The starting design is a 71-residue helical minibinder modelled against a sulfotransferase domain-containing protein from a Verrucomicrobiota bacterium. Every structure described here is a computed model, and every binding outcome is a prediction drawn from those models.

Target: MLTVWSVDSNDIKTQARSDLLGRRKVERVDFIVAGVQKAGTTAIHDFLAQHPHIALLRDQALHFFDKEENFGSSRTGLCEPDYRILHGNFDPGWRWRVAGEVTADYLYYPRTLERIADYNAKMKLIISLRNPVERAFSQWNMRREKDQEPLEFIDALKRDQEIGIWQGPRGNAYLARSLYAPQLEKVFKLFPREQVFIIKYEDLRADPFALLNCMFDFVGVRRKSGLKNKQRNVGSYSRKLTSAEREYASGIFDEDITKIEALLNWDCSDWRFKSPVSARP

Starting design: SHKRLIERAKRRMSPEDREKFEELLERTGNENLDFSWAELVAIAGRDAADRIEDILDEVEAELEAELAEAE

This is the structural model for those sequences.
């Protein structure tokens, strides 16, 4: 007598389908989209999820590497973190070739990059950088919508300057998250340049498909056409930055932008403030 | 396992592409199709690698559709 007859026929079909497909488990993450917050990492996730040979975490922002309880506060006495938490968060198809995760905060939090390097010395990092003023303003809008920021934008930036840049996991840290040079210097100290793929967000917005194929080359999968650009709510802010706000905030980031241009050999003039008056000869 | 995928895919390949694919499977010592894109390109060349992956993707989609209809 087959025990199968005592079981729901849908359960039998499901088991047979799983056996037929022969799915491998993820036992190592190969790449991380590690930053920065409010610079299009959700869009990058949505494009990568369309590639049949890329396994992504079920949900974005697992925060495995920046959670202290996973590393420095273990009650088990283990010498290593329990990576089953990370690996068990995948539901891959059966022909995946590379596994990745997206957590936009990893560049900001201390010790996170060291933990990533310790986990996989060959880890590939994808990083999207955005006009630092626009990035900070996008974060401010997000916090306002959540009732987590009572101050107007410039006052919030002044508060960051007074408190100090580092504010911990619970702080908003508009300035620190937009100061890219020290974050990238740490990345390059820990990871070979060939393991780091850095995107200018504005280029991704202008022509995502050329960059996506470069990204596929980088992570080691074949190129793919026919990807869909899912709509994003980038232009739905309740208000726009004023010229005065742009001028003030841009002054904060000018030195960092210069360092980024040197580090990456980029032209970031589109990130700098241009006064309508100063544009005259 | 992936035996059904491999058998159906081989039938669709040109003899030349099939030979390259069989070499890949023999060199990697597996039937689970867990070779890398770089490994496939190294053995078959880019053009043949693209054709092989297209066939594998087509067969995968057919097998998934056949299973969905059985439900």

The binder sits on a group of arginine-rich target loops. Its helix 4 presents D50, E53, D54, D57 and E60 to the target's R95, R97 and R222. Helix 1 rests near target G22, W94 and R95, the loop spanning binder residues 33 to 35 meets target R24 and R97, and W37 on helix 3 lies against target residues 220 to 222. Each new design is built on the best so far, the current lead, and compared with it.

We begin with E53D. This helix 4 glutamate packs against target H53 and R222 and forms salt bridges with R95 and R97. Placed in the starting design, the change is predicted to shift binding favorably, and it is kept. The aspartate preserves those contacts and adds a salt bridge to target R222, although binder L33 loses a backbone hydrogen bond to R97. The shorter side chain probably centers the charge better among the arginines.

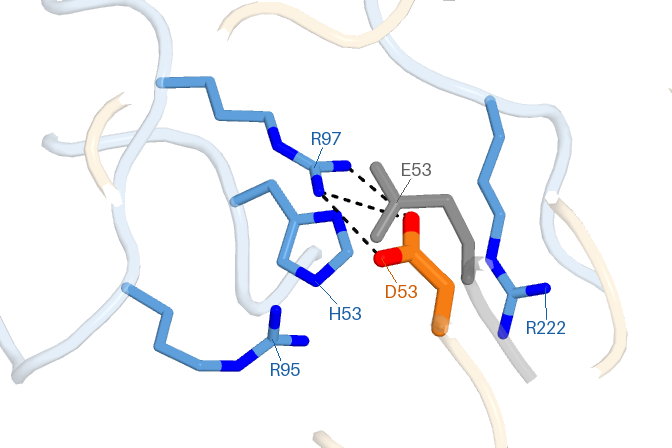
E53D beside target H53, R95, R97 and R222, with the old side chain gray, the new one orange and target residues blue. These views use one predicted model apiece and draw its polar contacts as dashes; some don't hold up in repeat predictions, and the text doesn't count them.

Next comes W37Y, where the helix 3 tryptophan lies against target V221 and R222. Following this change, the binder is expected to bind less tightly, so W37 stays. Tyrosine touches the same residues, but its smaller ring may cover them less fully.

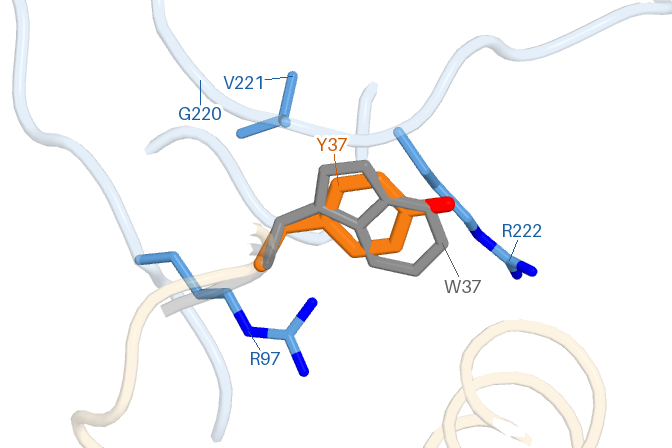
W37Y with target R97, G220, V221 and R222.

H2Y changes a helix 1 histidine that, in the current lead, packs on target W94 and hydrogen bonds to its backbone. The predicted call is improved binding, and this design becomes the current lead. Tyrosine holds on to W94 while reaching target R23 and R24, with a hydrogen bond to the R24 backbone. Binder N32 also engages R24, and E64 settles against W94. A larger ring with a polar tip seems able to link the two target loops.

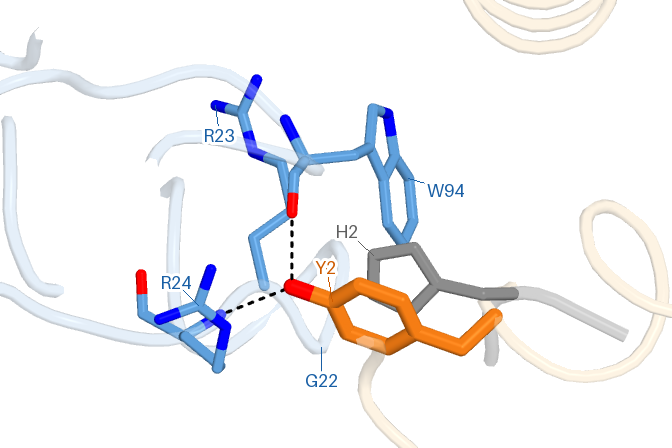
H2Y with target G22, R23, R24 and W94.

The next design combines Y2N, L33D, E60V and L67Y. Y2 spans target R23, R24 and W94, and L33 packs on R95 from the binder's loop. On helix 4, E60 contacts W94 and forms a salt bridge with R95, while L67 only grazes L21 and W94. The set is predicted to be strongly affinity-reducing and is dropped. D33 gains a salt bridge to R95 and Y67 packs on L21, but N2 scarcely reaches the target and V60 keeps only packing. Binder L5 and N32 lose contacts too. The losses probably outweigh the gains, though no single change can be blamed.

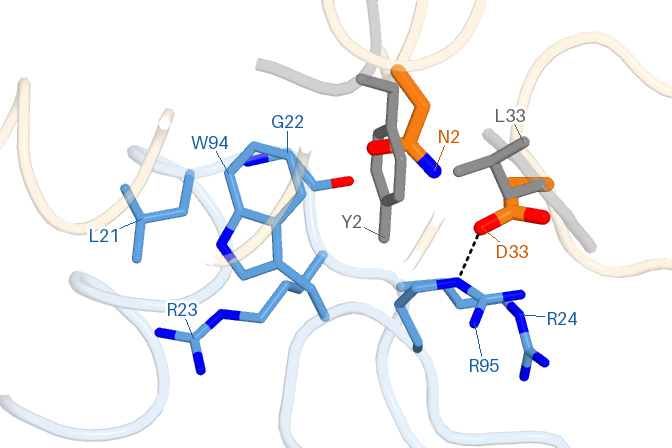
Y2N and L33D with target L21, G22, R23, R24, W94 and R95.

F35R replaces a loop phenylalanine that makes a backbone hydrogen bond with target R97. In silico, it should lower affinity sharply, and F35 is retained. The variant cannot be placed on the target reliably, so its contacts offer no explanation. The ring may help hold the loop in shape for that backbone bond.

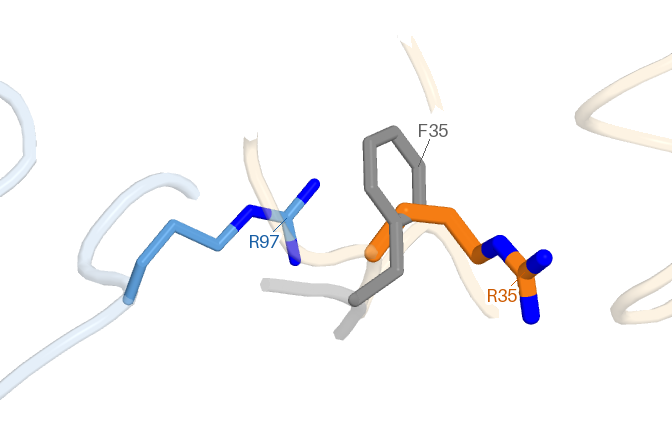
F35R with target R97.

D54S changes a helix 4 aspartate that forms a salt bridge with target R222. In the current lead, it shifts predicted binding very unfavorably and is discarded. Serine makes no lasting contact, and binder D50 also loses its salt bridge and backbone hydrogen bond to R222. D54 likely holds this arginine where its neighbors can reach it.

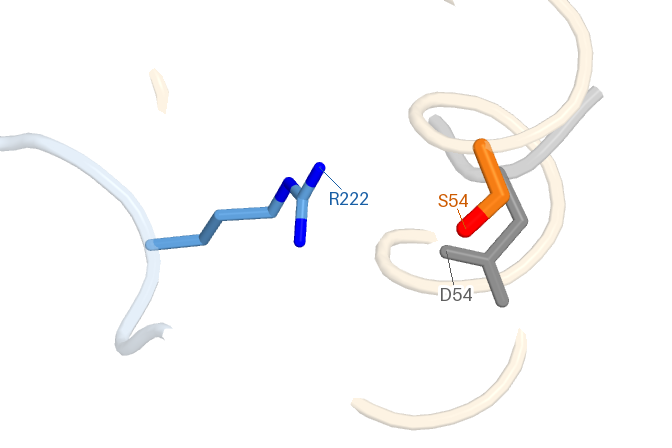
D54S with target R222.

E31P alters a loop residue with no consistent target contact. With this change, the binder is expected to bind about as tightly as before, and the current lead stands. Proline also stays clear of the target, and the loop appears to tolerate its rigidity.

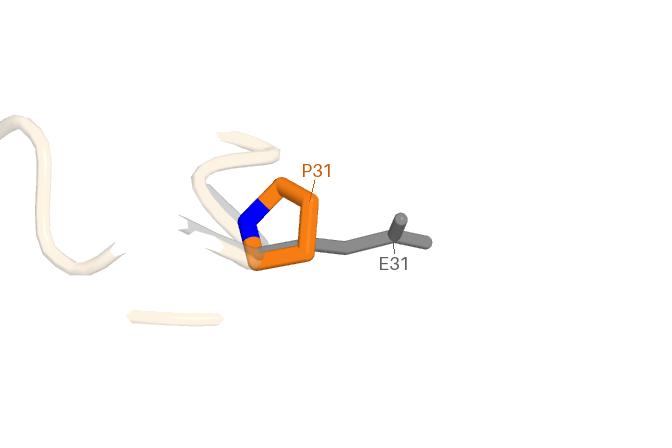
E31P, with no target residue close enough to be drawn.

L5V, D34Y, L40V and D50E arrive together. L5 on helix 1 packs on target R95, loop residue D34 packs on R24 and pairs with its charge, L40 on helix 3 brushes R97, and D50 has a salt bridge and a backbone hydrogen bond with R222. Binding is predicted to weaken, and the set is left behind. The binder shifts on the target, V5 meets W94 instead of R95, and V40 remains marginal. Y34 and E50 still touch their arginines but form no salt bridges, while Y2 loses R23 and R24. Lost charge pairing and the displacement may both contribute, but the individual changes cannot be separated.

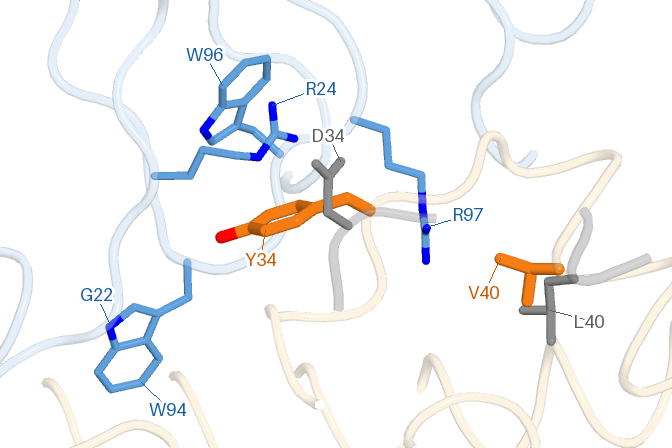
D34Y and L40V with target G22, R24, W94, W96 and R97.

L5M takes on its own the leucine that packs against target R95. The model marks it as affinity-enhancing, and it joins the current lead. Methionine touches both W94 and R95, so its longer, flexible chain may fit this surface a little more fully.

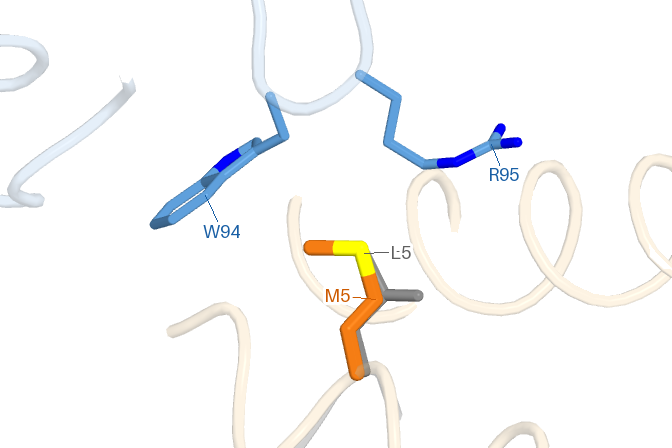
L5M with target W94 and R95.

Another design combines S1M, E31P, D50N and L67E. S1, at the binder's tip, grazes target W94, E31 has no steady partner, D50 pairs with R222, and L67 just reaches L21. In silico, the combination should raise affinity, and all four changes are carried forward. M1 packs on W94, and N50 trades the salt bridge for a hydrogen bond to R222 while keeping the backbone bond. P31 and E67 make no steady contact. Elsewhere, Y2 loses packing on R24 and E60 loses its hydrogen bond to the W94 backbone. Positions 1 and 50 are plausible sources of the gain, particularly as E31P alone was neutral, but neither is tested separately.

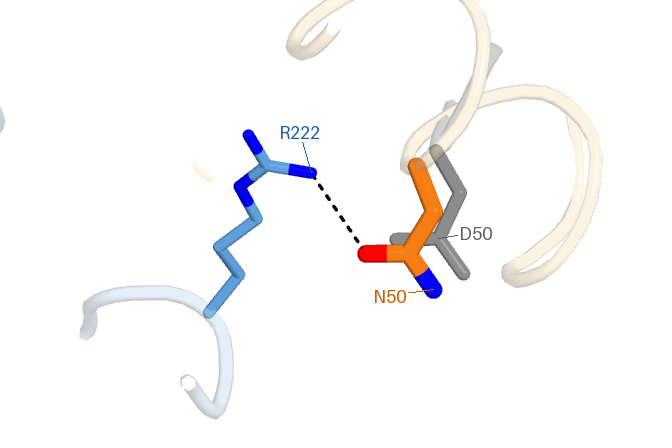
D50N with target R222.

F35E returns to the loop phenylalanine, which now both packs on target R97 and makes its backbone hydrogen bond. Placed in the current lead, the change is predicted to shift binding far for the worse, so F35 remains. Again no reliable bound arrangement emerges. Since both charges fare badly here, the likelier problem is loss of the hydrophobic ring, even with an arginine nearby to attract an acid.

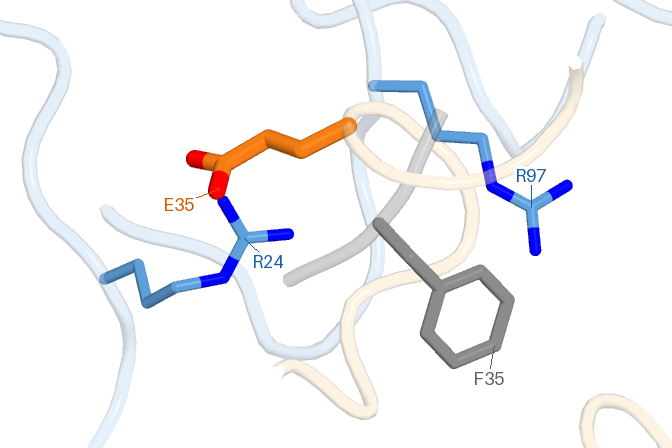
F35E with target R24 and R97, the variant overlaid on the earlier design's pose.

L56Y changes a helix 4 leucine that packs on target R95. The resulting binder is expected to bind much less tightly and is set aside. Tyrosine finds no stable target contact, suggesting that a bulky, rigid ring cannot sit where leucine meets the arginine.

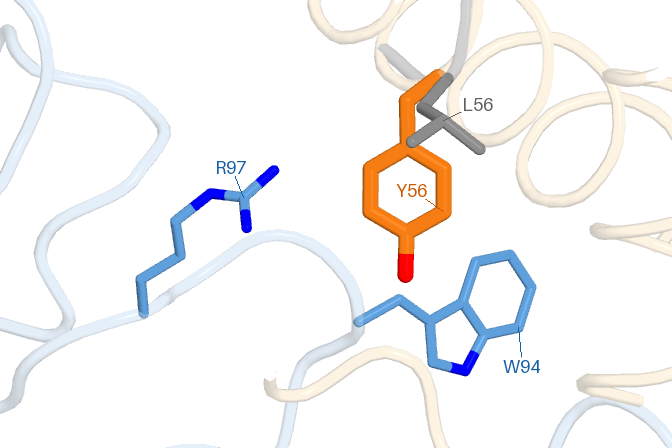
L56Y with target W94 and R97, the old binder overlaid on the new pose.

M5L restores leucine where methionine touches target W94 and R95. Predicted binding is essentially unchanged, and the current lead keeps M5. Leucine contacts only R95, while binder E60 regains its hydrogen bond to the W94 backbone. Methionine's earlier advantage thus seems to depend on context, perhaps because M1 now also covers W94.

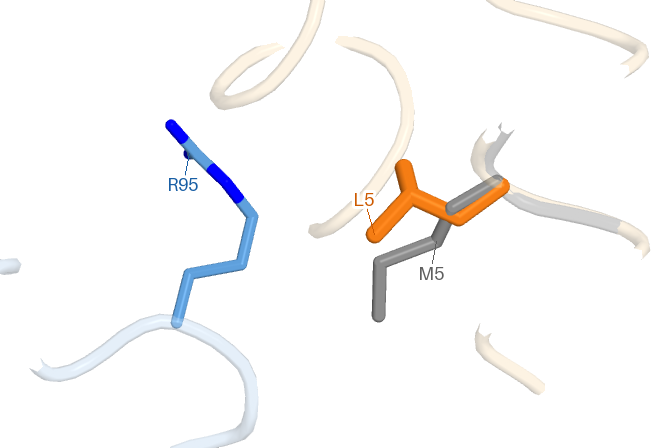
M5L with target R95, the old binder overlaid on the new pose.

L33K replaces the loop leucine that packs against target R95. The prediction marks it as strongly affinity-reducing, and L33 is kept. Lysine makes no steady contact and the binder moves, losing the Y2 hydrogen bond to the W94 backbone and the D34 salt bridge to R24. Lost hydrophobic packing, possibly compounded by repulsion from the arginines, could explain this.

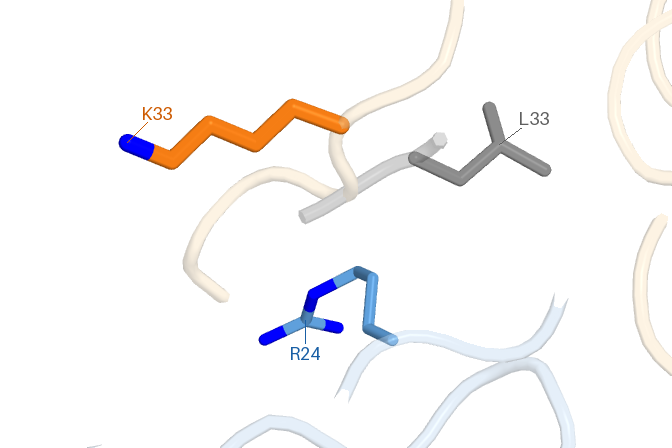
L33K with target R24, the old binder overlaid on the new pose.

Y2D changes the tyrosine that now packs on target W94 and hydrogen bonds to its backbone. In silico, it should lower affinity greatly, and it is not adopted. Aspartate hardly reaches W94, and the binder shifts. Like the asparagine tried earlier in combination, it seems too small to do the work of a ring.

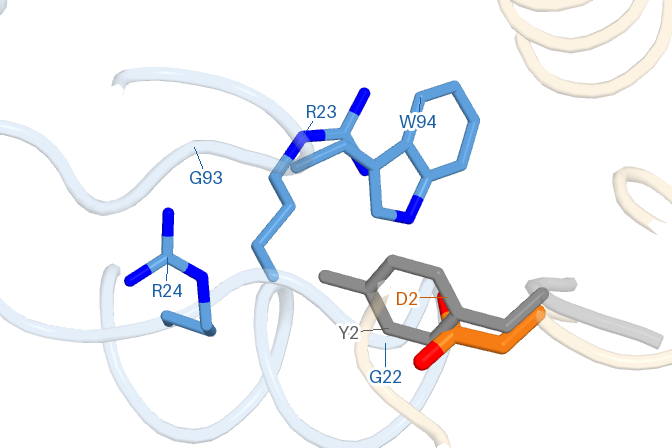
Y2D with target G22, R23, R24, G93 and W94.

The best design overall carries S1M, H2Y, L5M, E31P, D50N, E53D and L67E. It is predicted to bind far better than the starting design, and its interface is modelled with confidence.

Final design: MYKRMIERAKRRMSPEDREKFEELLERTGNPNLDFSWAELVAIAGRDAANRIDDILDEVEAELEAEEAEAE

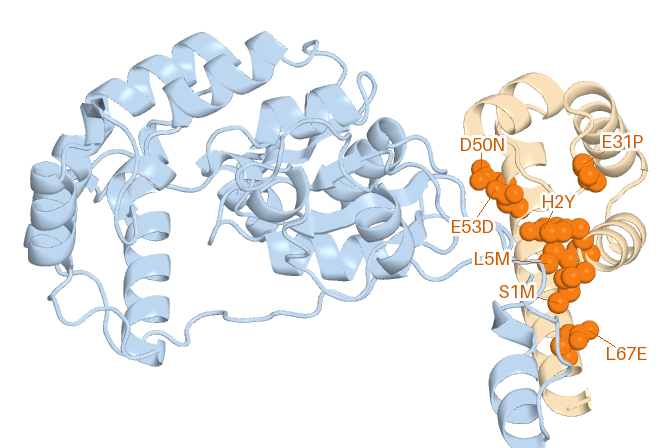
The final complex, with the target pale blue, the binder pale orange and side chains that differ from the start as orange spheres.

The predictions favor a binder whose helix 4 offers acids to the target's R95, R97 and R222. Aspartate is preferred to glutamate at binder position 53 and to serine at 54. D57 and E60 add salt bridges, as do D34 with target R24 and E64 with R23, though none of these is tested alone. Position 50 can be a neutral hydrogen-bonding residue.

Around those charges, the models favor close packing: tyrosine at binder position 2 against target W94, phenylalanine at 35 against R97, tryptophan at 37 against V221 and R222, and leucines at 33 and 56 against R95. Position 5 accepts methionine or leucine, M1 adds contact with W94, and position 31 tolerates proline. The changes to avoid are a small polar residue at 2, lysine at 33, either charge at 35, a smaller ring at 37, loss of the acid at 54 and a bulky ring at 56.